# Reading the interface between a nanobody and adenylate kinase

The starting design is a 119-residue nanobody that rests against a bacterial adenylate kinase with all three CDR loops and part of its framework. The structures and binding outcomes here are all predictions, with no affinity measurements behind them.

Target sequence: MTDAFPKRLKAFVLFGAPGSGKGTQGRVLGEIPGFFHCACGDVFRALDTNSELGKKFVEVSSTGQLIPDEMTVELWVAQVKKWIDSGVYSPDSDIILLDGIPRSLNQAKILDQYVDVIQVIHLSCPDREELVRRMKRRAVKENRLDDANEETINKRIATYEAETKPMLEFYSEDAIANIDALQTPVKTLSDILNKITKLDL

Starting design: EVQLVESGGGLVQPGGSLTLSCAASGFTLDDANLAWYRQAPGKKRELVAGIFLEALILYMDSVKGRFTISRDNAKNSVYLQMNSLRAEDTAVYYCATTESLDGESSLVWGQGTLVTVSS

Predicted starting complex, target first:
Amino acid sequence: MTDAFPKRLKAFVLFGAPGSGKGTQGRVLGEIPGFFHCACGDVFRALDTNSELGKKFVEVSSTGQLIPDEMTVELWVAQVKKWIDSGVYSPDSDIILLDGIPRSLNQAKILDQYVDVIQVIHLSCPDREELVRRMKRRAVKENRLDDANEETINKRIATYEAETKPMLEFYSEDAIANIDALQTPVKTLSDILNKITKLDL
Amino acid sequence: EVQLVESGGGLVQPGGSLTLSCAASGFTLDDANLAWYRQAPGKKRELVAGIFLEALILYMDSVKGRFTISRDNAKNSVYLQMNSLRAEDTAVYYCATTESLDGESSLVWGQGTLVTVSS
Repeated sequence: MTDAFPKRLKAFVLFGAPGSGKGTQGRVLGEIPGFFHCACGDVFRALDTNSELGKKFVEVSSTGQLIPDEMTVELWVAQVKKWIDSGVYSPDSDIILLDGIPRSLNQAKILDQYVDVIQVIHLSCPDREELVRRMKRRAVKENRLDDANEETINKRIATYEAETKPMLEFYSEDAIANIDALQTPVKTLSDILNKITKLDL
Repeated sequence: EVQLVESGGGLVQPGGSLTLSCAASGFTLDDANLAWYRQAPGKKRELVAGIFLEALILYMDSVKGRFTISRDNAKNSVYLQMNSLRAEDTAVYYCATTESLDGESSLVWGQGTLVTVSS
């Protein structure tokens, strides 16, 4: 069916609410030998809009059409192939750490053809009120008073949860590690590493 | 429930500047594809500028160097800074985004804001 890779790529997926530190944790984990941090933004920032696939993307976006999830994954596959060909990512020895993809349930289903997701690291905030307090304090410290509005913060969190829930339900409950993201970054990383070292990689 | 509201259009002289704003409600722009399109009288709608796939920024050739798209996730808004405006930039400008609801994506459009560039 798909021949983009000889085998499905061993993968972790990172999910995390706004303010959870997802990007910070992903970058740190990617510095560990045997892990490759695949940030969605880096994948697509490198798109050559003059390539055959890039031209298709420009055509679709120029007409005001939805960017199909299939095209999004196709772009991702193309960039991962470039990383394999250059030796930056070695699928036989590295686990690819997906950060910012998948972004919808449909994307998760399409992506599953290419990756074997062995762990979902969900940076969760089980105490919603504490997350709101922390986001509020950070916004005030940064002199962003309109960000400090509790109603606005709650709406952002609720929207994230509604968008993310179907994707979490796609994956096996046994594969999901819920990590408390309200800890210090070091403690959060410690909990992530504790889960990772228990896996038979 | 999902809504985009454009503002900032108006009448401006050639060489002038405008900032268009698009405020989103009912969803978050953090992960969305965000774009400005325009439609001049008698012409098809065309992409002006967009932020796609979190990081890919595209501009149509005629606006490169003059227009800047940006977003402010804290205000759940996207902006189009338009400098060195020309008569050819006269159009209704539309904000568009993708939303994801229950795992399904759909395209959302604002009602548009008119920009008129004339001496």

Numbering runs sequentially along each chain, without an antibody scheme. In CDR2, the binder's F52, L53, L56 and L58 gather around target F57, which forms a hydrophobic patch with target F44. Binder E54 makes a salt bridge with target R103. In CDR1, the backbone of D31 hydrogen-bonds to that same arginine, while D30 pairs with target R156. CDR3 and the framework cover the target stretch from S61 to L66.

Each mutant is built from the best design so far and compared with it. Substituted positions always belong to the binder.

## CDR2 and the hydrophobic patch

I'd call F to S at position 52 a heavy loser for predicted binding. The phenylalanine lies against target F57 and S61, and serine is probably too small and polar to replace it. The mutant cannot be placed reliably on the target, so its contacts are unknown.

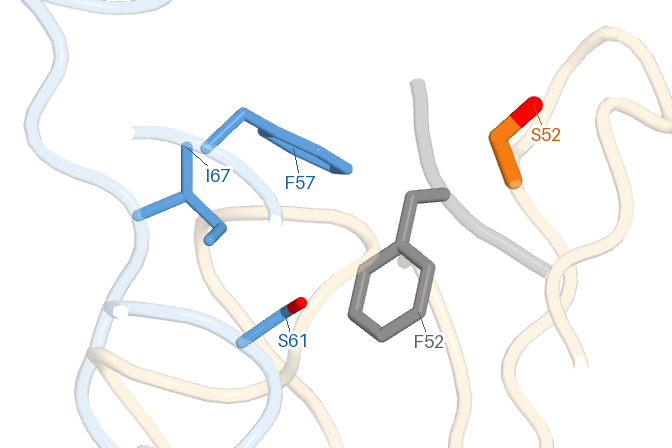
F to S at position 52, overlaid on the earlier pose, with the old side chain in gray, the new in orange, and target F57, S61 and I67 in blue. These views use one predicted model apiece and draw its polar contacts as dashes; only those that persist from model to model count as bonds in the text.

For the mutant with L to F at position 53, the interface is predicted to bind far better. Leucine touches target F44 and F57; phenylalanine keeps both and also reaches target T72. The larger ring likely fills this aromatic pocket more completely, and the mutant becomes the best design so far.

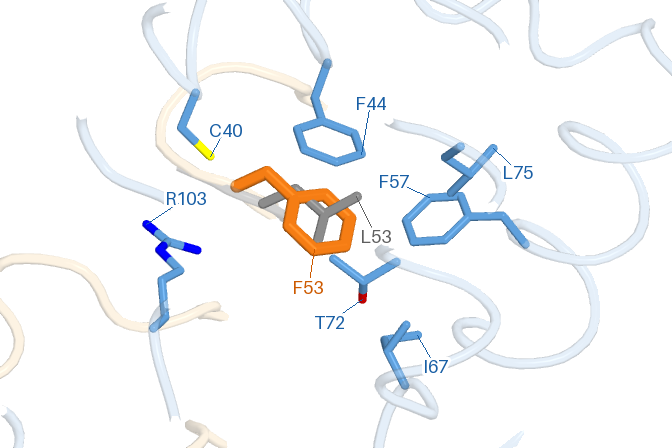
L to F at position 53, among target F44, F57, I67 and T72.

## CDR3, CDR1 and their surroundings

Predicted affinity following L to P at position 101 is maintained. Leucine only grazes target A162, and proline only grazes target E163. Binder G103 gains a backbone hydrogen bond with target L105, while binder T98 leaves target L66. These changes may offset each other, and the substitution is not kept.

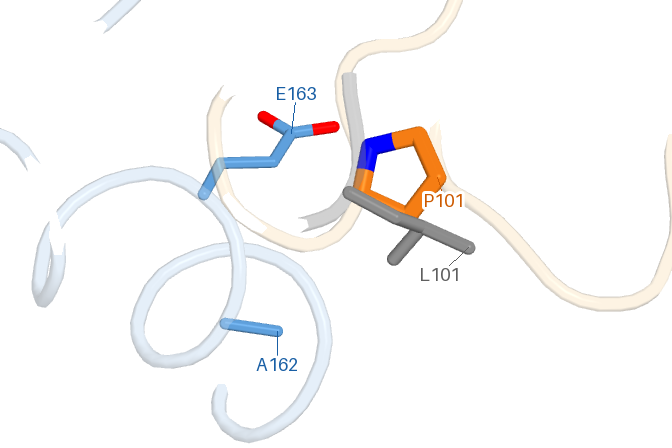
L to P at position 101, near target A162 and E163.

I'd call S to Q at position 105 a winner for predicted binding. Serine scarcely reaches target L66 and S104, whereas the longer glutamine settles against both. The backbone bond between binder G103 and target L105 appears here too. Together these seem to outweigh the loss of binder L47's backbone bond to target S62 and binder T98's contact with target L66. Q105 is carried forward with F53.

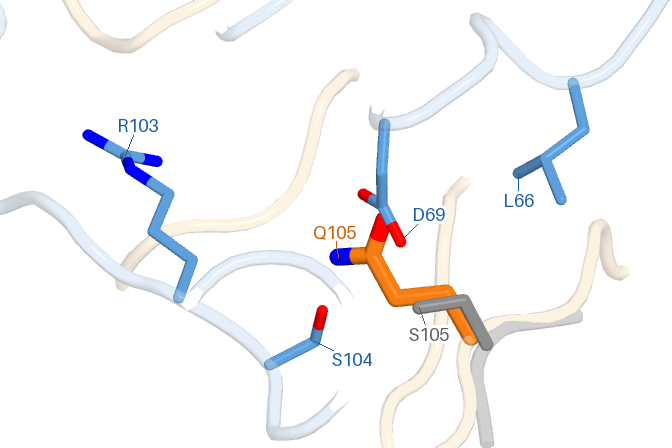
S to Q at position 105, with target L66, D69, R103 and S104.

With I replacing L at position 29, the modelled interface binds no differently. Neither side chain makes lasting contact with the target, which fits a quiet exchange between similar hydrophobic residues. The best design so far is unchanged.

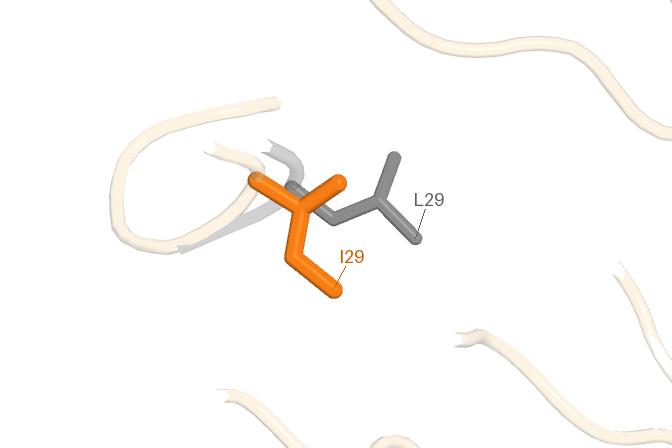
L to I at position 29, with no target residue near enough to draw.

After D to W at position 31, computed affinity holds about level. The backbone hydrogen bond to target R103 survives, and the indole adds packing against target P18, K22 and Y160. The contacts do not explain why this extra surface brings no benefit. The binder keeps D31.

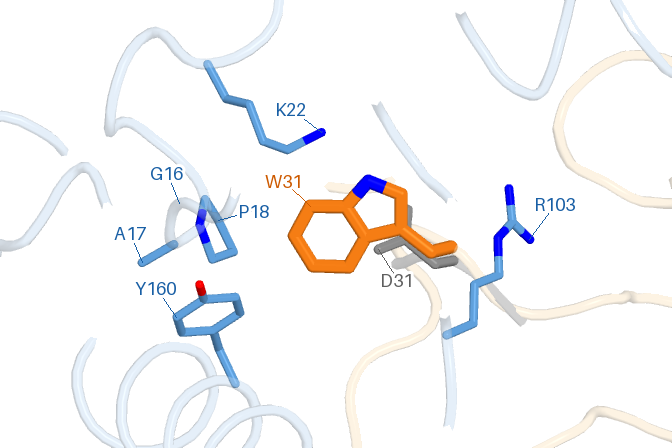
D to W at position 31, with target P18, K22, R103 and Y160.

I'd call the combination of L to S at position 34, E to G at position 54 and S to T at position 100 neutral for predicted binding. Position 34 stays clear of the target, and position 100 touches target E163 with either side chain. Glycine gives up the salt bridge to target R103, but binder F53 gains packing and a backbone hydrogen bond with that arginine, which may compensate. The set is not adopted.

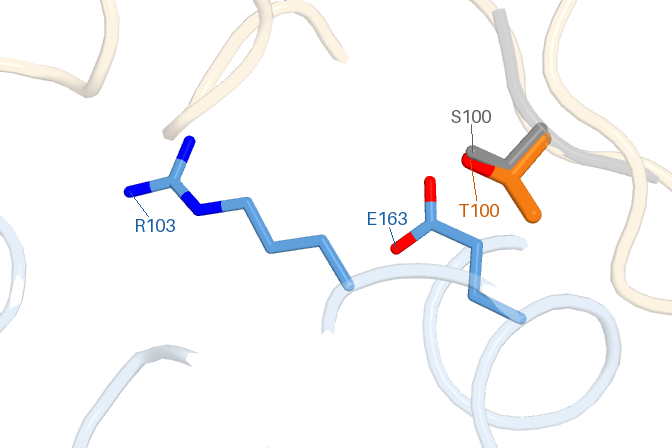
S to T at position 100 in the combined mutant, beside target R103 and E163.

## The aromatic pair in CDR2

For the mutant with F to Y at position 52, the interface is expected to bind much as before. Tyrosine meets target F57 and S61 just as phenylalanine does, and binder L47 picks up contact with target S61. The ring seems to be what matters, with the hydroxyl merely tolerated. F52 stays in the binder.

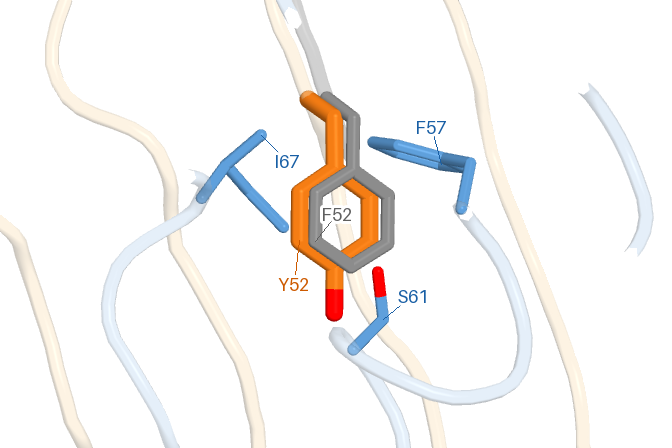
F to Y at position 52, with target F57, S61 and I67.

Predicted affinity following F to D at position 52 falls sharply. With the ring that lay on target F57 and S61 removed, no dependable pose emerges. Burying a carboxylate in hydrophobic surroundings is generally costly, but serine fails too, so loss of the ring is the simpler inference.

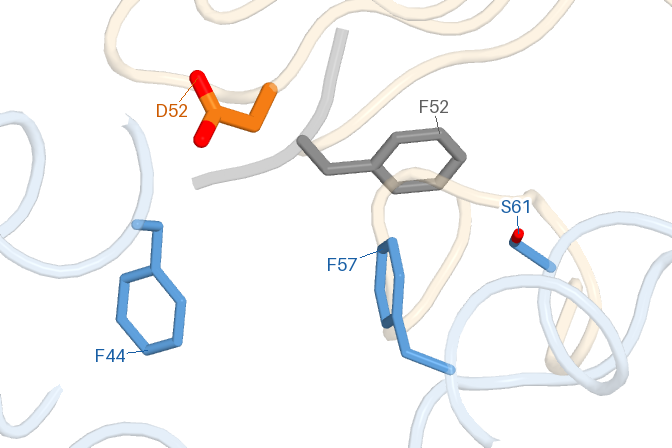
F to D at position 52, overlaid on the earlier pose, with target F44, F57 and S61.

I'd call F to N at position 53 a loser for predicted binding by a wide margin. Phenylalanine spans target F44, F57 and T72, while asparagine touches target C40 and F44 and hydrogen-bonds to target R103. The binder shifts, its E54 loses both packing and salt bridge with target R103, and its Q105 leaves target L66. A new hydrogen bond appears to be poor payment for an underfilled pocket.

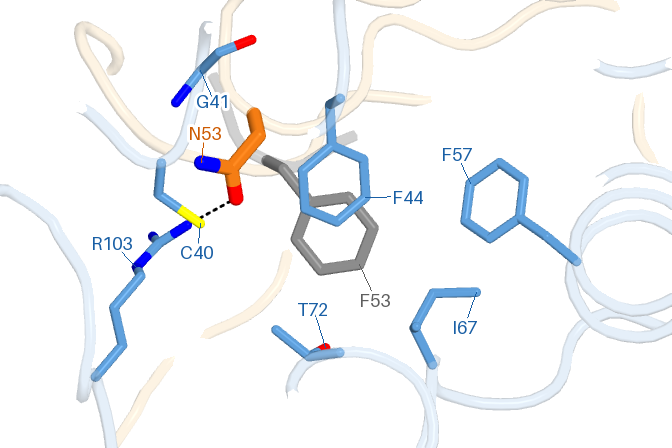
F to N at position 53, among target C40, F44, F57, T72 and R103.

## Polar contacts around the patch

For the mutant with E to Q at position 54, G to T at position 103 and L to G at position 107, the interface is predicted to bind worse. Position 54 loses its salt bridge to target R103, position 103 its backbone bond to target L105, and position 107 most of its contact with target Q65 and L66. Binder Q105 also comes off target L66.

In return, binder F52 and T98 engage target I67, and binder E99 pairs with target R103. That is apparently too little, though no single substitution can be blamed.

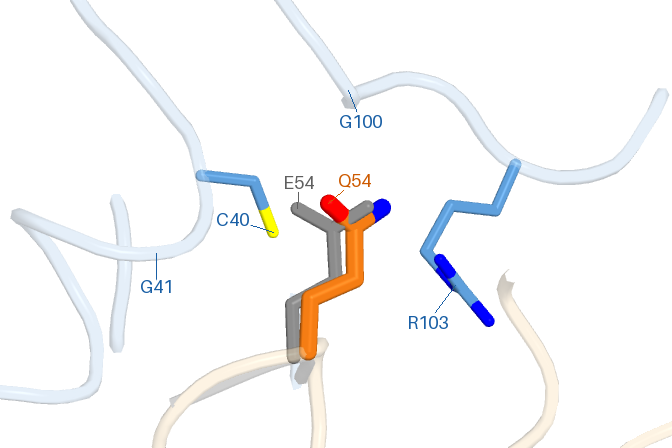
E to Q at position 54 in the combined mutant, with target C40, G41, G100 and R103.

Following S to F at position 100, modelled affinity is maintained. The side chain trades target E163 for target R103, where binder E54 loses its packing. Binder Q105 gains hydrogen bonds to target D69 and the backbone of target I67. This looks like an even exchange, and it is not carried forward.

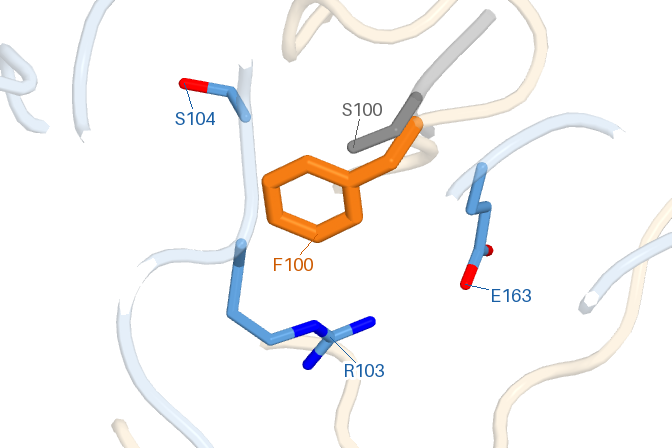
S to F at position 100, with target R103, S104 and E163.

I'd call G to R at position 103 a severe loser for predicted binding. The new arginine rests on target P166 and forms a salt bridge with target E169, while binder T28 and T98 gain contact with target R156 and L66, respectively. However, glycine's backbone bond to target L105 disappears, as does binder Q105's packing on target L66. Glycine may permit a close approach or a backbone turn that larger residues cannot manage.

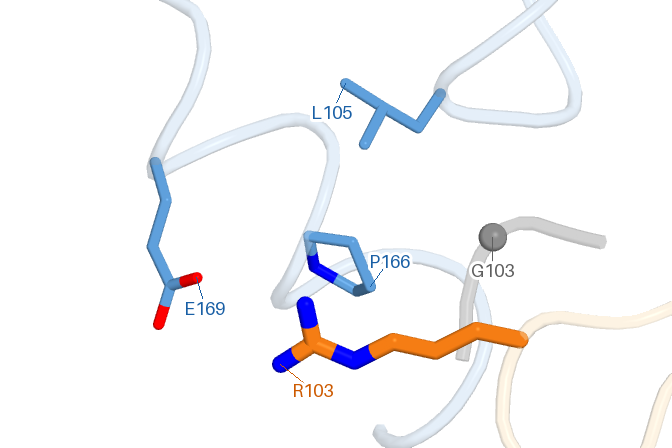
G to R at binder position 103, with target L105, P166 and E169.

With D to W at position 30, the computed interface binds worse. Aspartate forms a salt bridge with target R156, whereas tryptophan only leans on it, joined by binder T28. This arginine seems to prefer an opposite charge to added bulk.

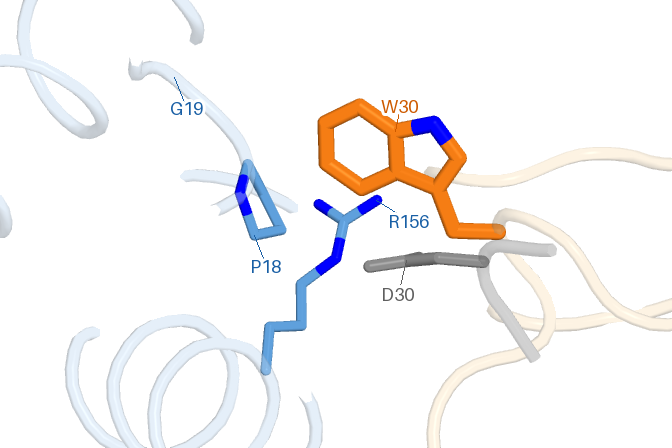
D to W at position 30, with target P18, G19 and R156.

Predicted affinity after E to D at position 54 drops steeply. Aspartate keeps the charge but is one methylene shorter, and it no longer holds target R103. Binder F53, Q105 and L107 lose contact with target F57, L66 and Q65, respectively, although binder N33, L47 and F52 gain some packing. The neutral mutant containing G54 also lacks the salt bridge, so that loss alone is an incomplete explanation. The wider disturbance, with no replacement contact to the arginine, may be the difference.

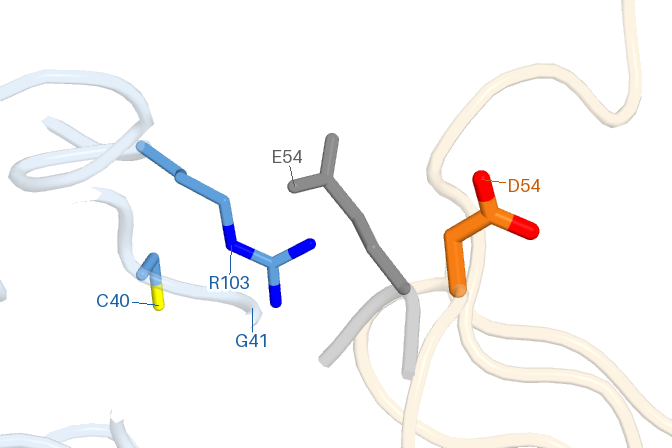
E to D at position 54, with target C40, G41 and R103.

## The loops in combination

I'd call L to I at position 29, S to T at position 100 and L to P at position 101, taken together, a winner for predicted binding. Positions 29 and 101 have no persistent target contact before or after. Position 100 goes from resting on target E163 to brushing target R103, S104 and E163, so the contacts do not explain the gain. Each substitution has already appeared in a neutral mutant, and their joint effect may involve loop shape. All three enter the best design so far.

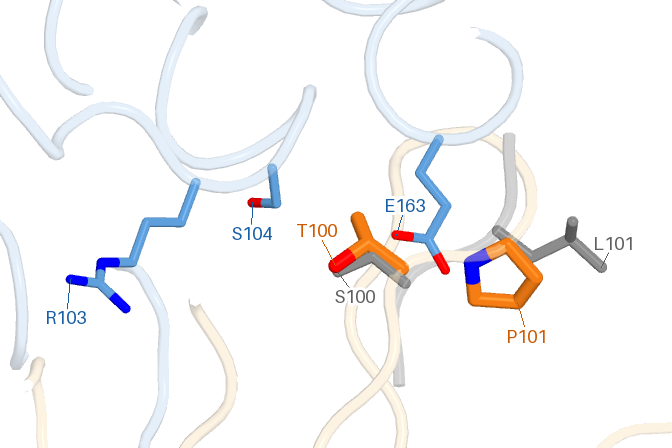
S to T at position 100 and L to P at position 101, with target R103, S104 and E163.

For the mutant with T to W at position 28, F to Q at position 53 and L to M at position 58, the interface is predicted to bind far worse. Beforehand, binder T28 skims target R156, T159 and E163, binder F53 nestles among target C40, F44, F57, I67 and T72, and binder L58 touches target F57. Afterward there is no trustworthy pose to inspect. Losing the ring is a plausible cause, given the asparagine result, but this mutant does not isolate it.

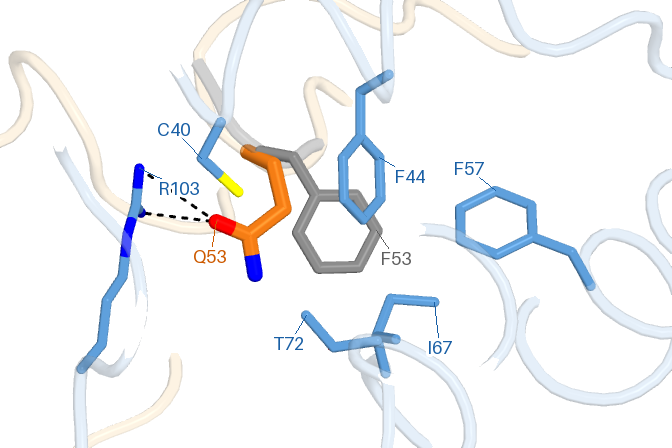
F to Q at position 53 in the combined mutant, with target C40, F44, F57, I67 and T72.

Following F to Y at position 52, T to N at position 100 and G to V at position 103, expected affinity decreases greatly. Tyrosine retains target F57 and S61, and binder T98 gains target L66. Asparagine loses threonine's light contacts, and valine loses the backbone bond to target L105. Since tyrosine alone is tolerated, suspicion falls on the CDR3 substitutions, in keeping with the other mutants that replace this glycine.

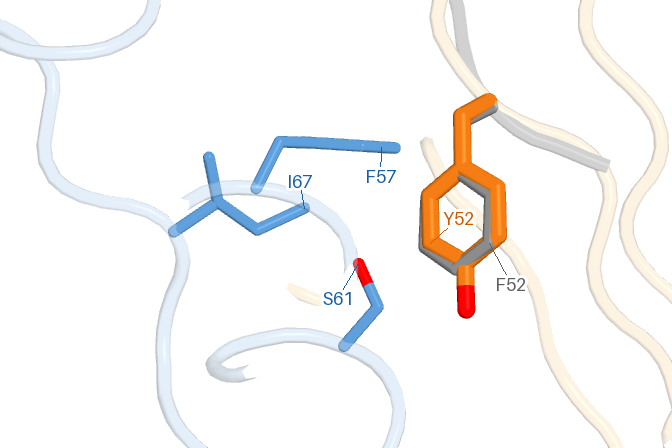
F to Y at position 52 in the combined mutant, with target F57, S61 and I67.

## The whole interface

The best design overall carries L to I at position 29, L to F at position 53, S to T at position 100, L to P at position 101 and S to Q at position 105. It is predicted to bind far better than the start, and its interface is modelled with confidence.

Final design: EVQLVESGGGLVQPGGSLTLSCAASGFTIDDANLAWYRQAPGKKRELVAGIFFEALILYMDSVKGRFTISRDNAKNSVYLQMNSLRAEDTAVYYCATTETPDGEQSLVWGQGTLVTVSS

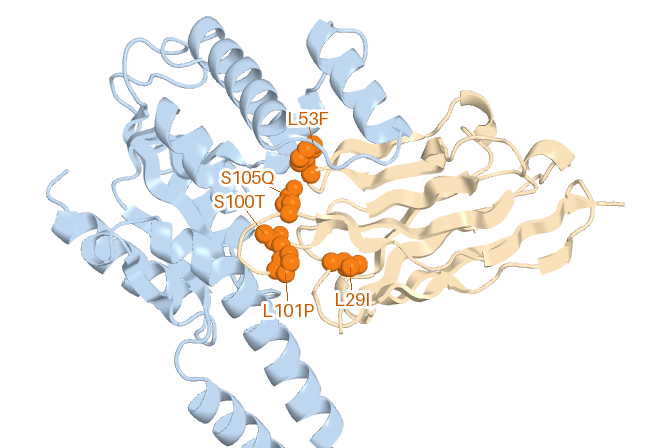
The final complex, with the target in pale blue, the binder in pale orange and the side chains that differ from the start as orange spheres.

The predictions favor aromatic rings at binder positions 52 and 53: phenylalanine or tyrosine against target F57 and S61, and phenylalanine in the pocket lined by target F44, F57 and T72. Binder L56 and L58 complete this hydrophobic cluster. Around it, they favor aspartate at position 30 for target R156 and glutamate at position 54 for target R103, although glycine at 54 is tolerated in one combination.

In CDR3, the favored arrangement has glycine at position 103 bonding to the backbone of target L105, with glutamine at 105 and leucine at 107 covering target L66. Binder I29, T100 and P101 help as a set, while framework residues Y37, L47 and W109 hold the target stretch from S61 to G64.

The predictions argue against trading either CDR2 ring for a smaller polar side chain, shortening binder E54 to aspartate, replacing binder D30 with tryptophan or giving binder G103 a side chain. Large aromatic residues at positions 31 and 100 find new contacts but bring no predicted gain.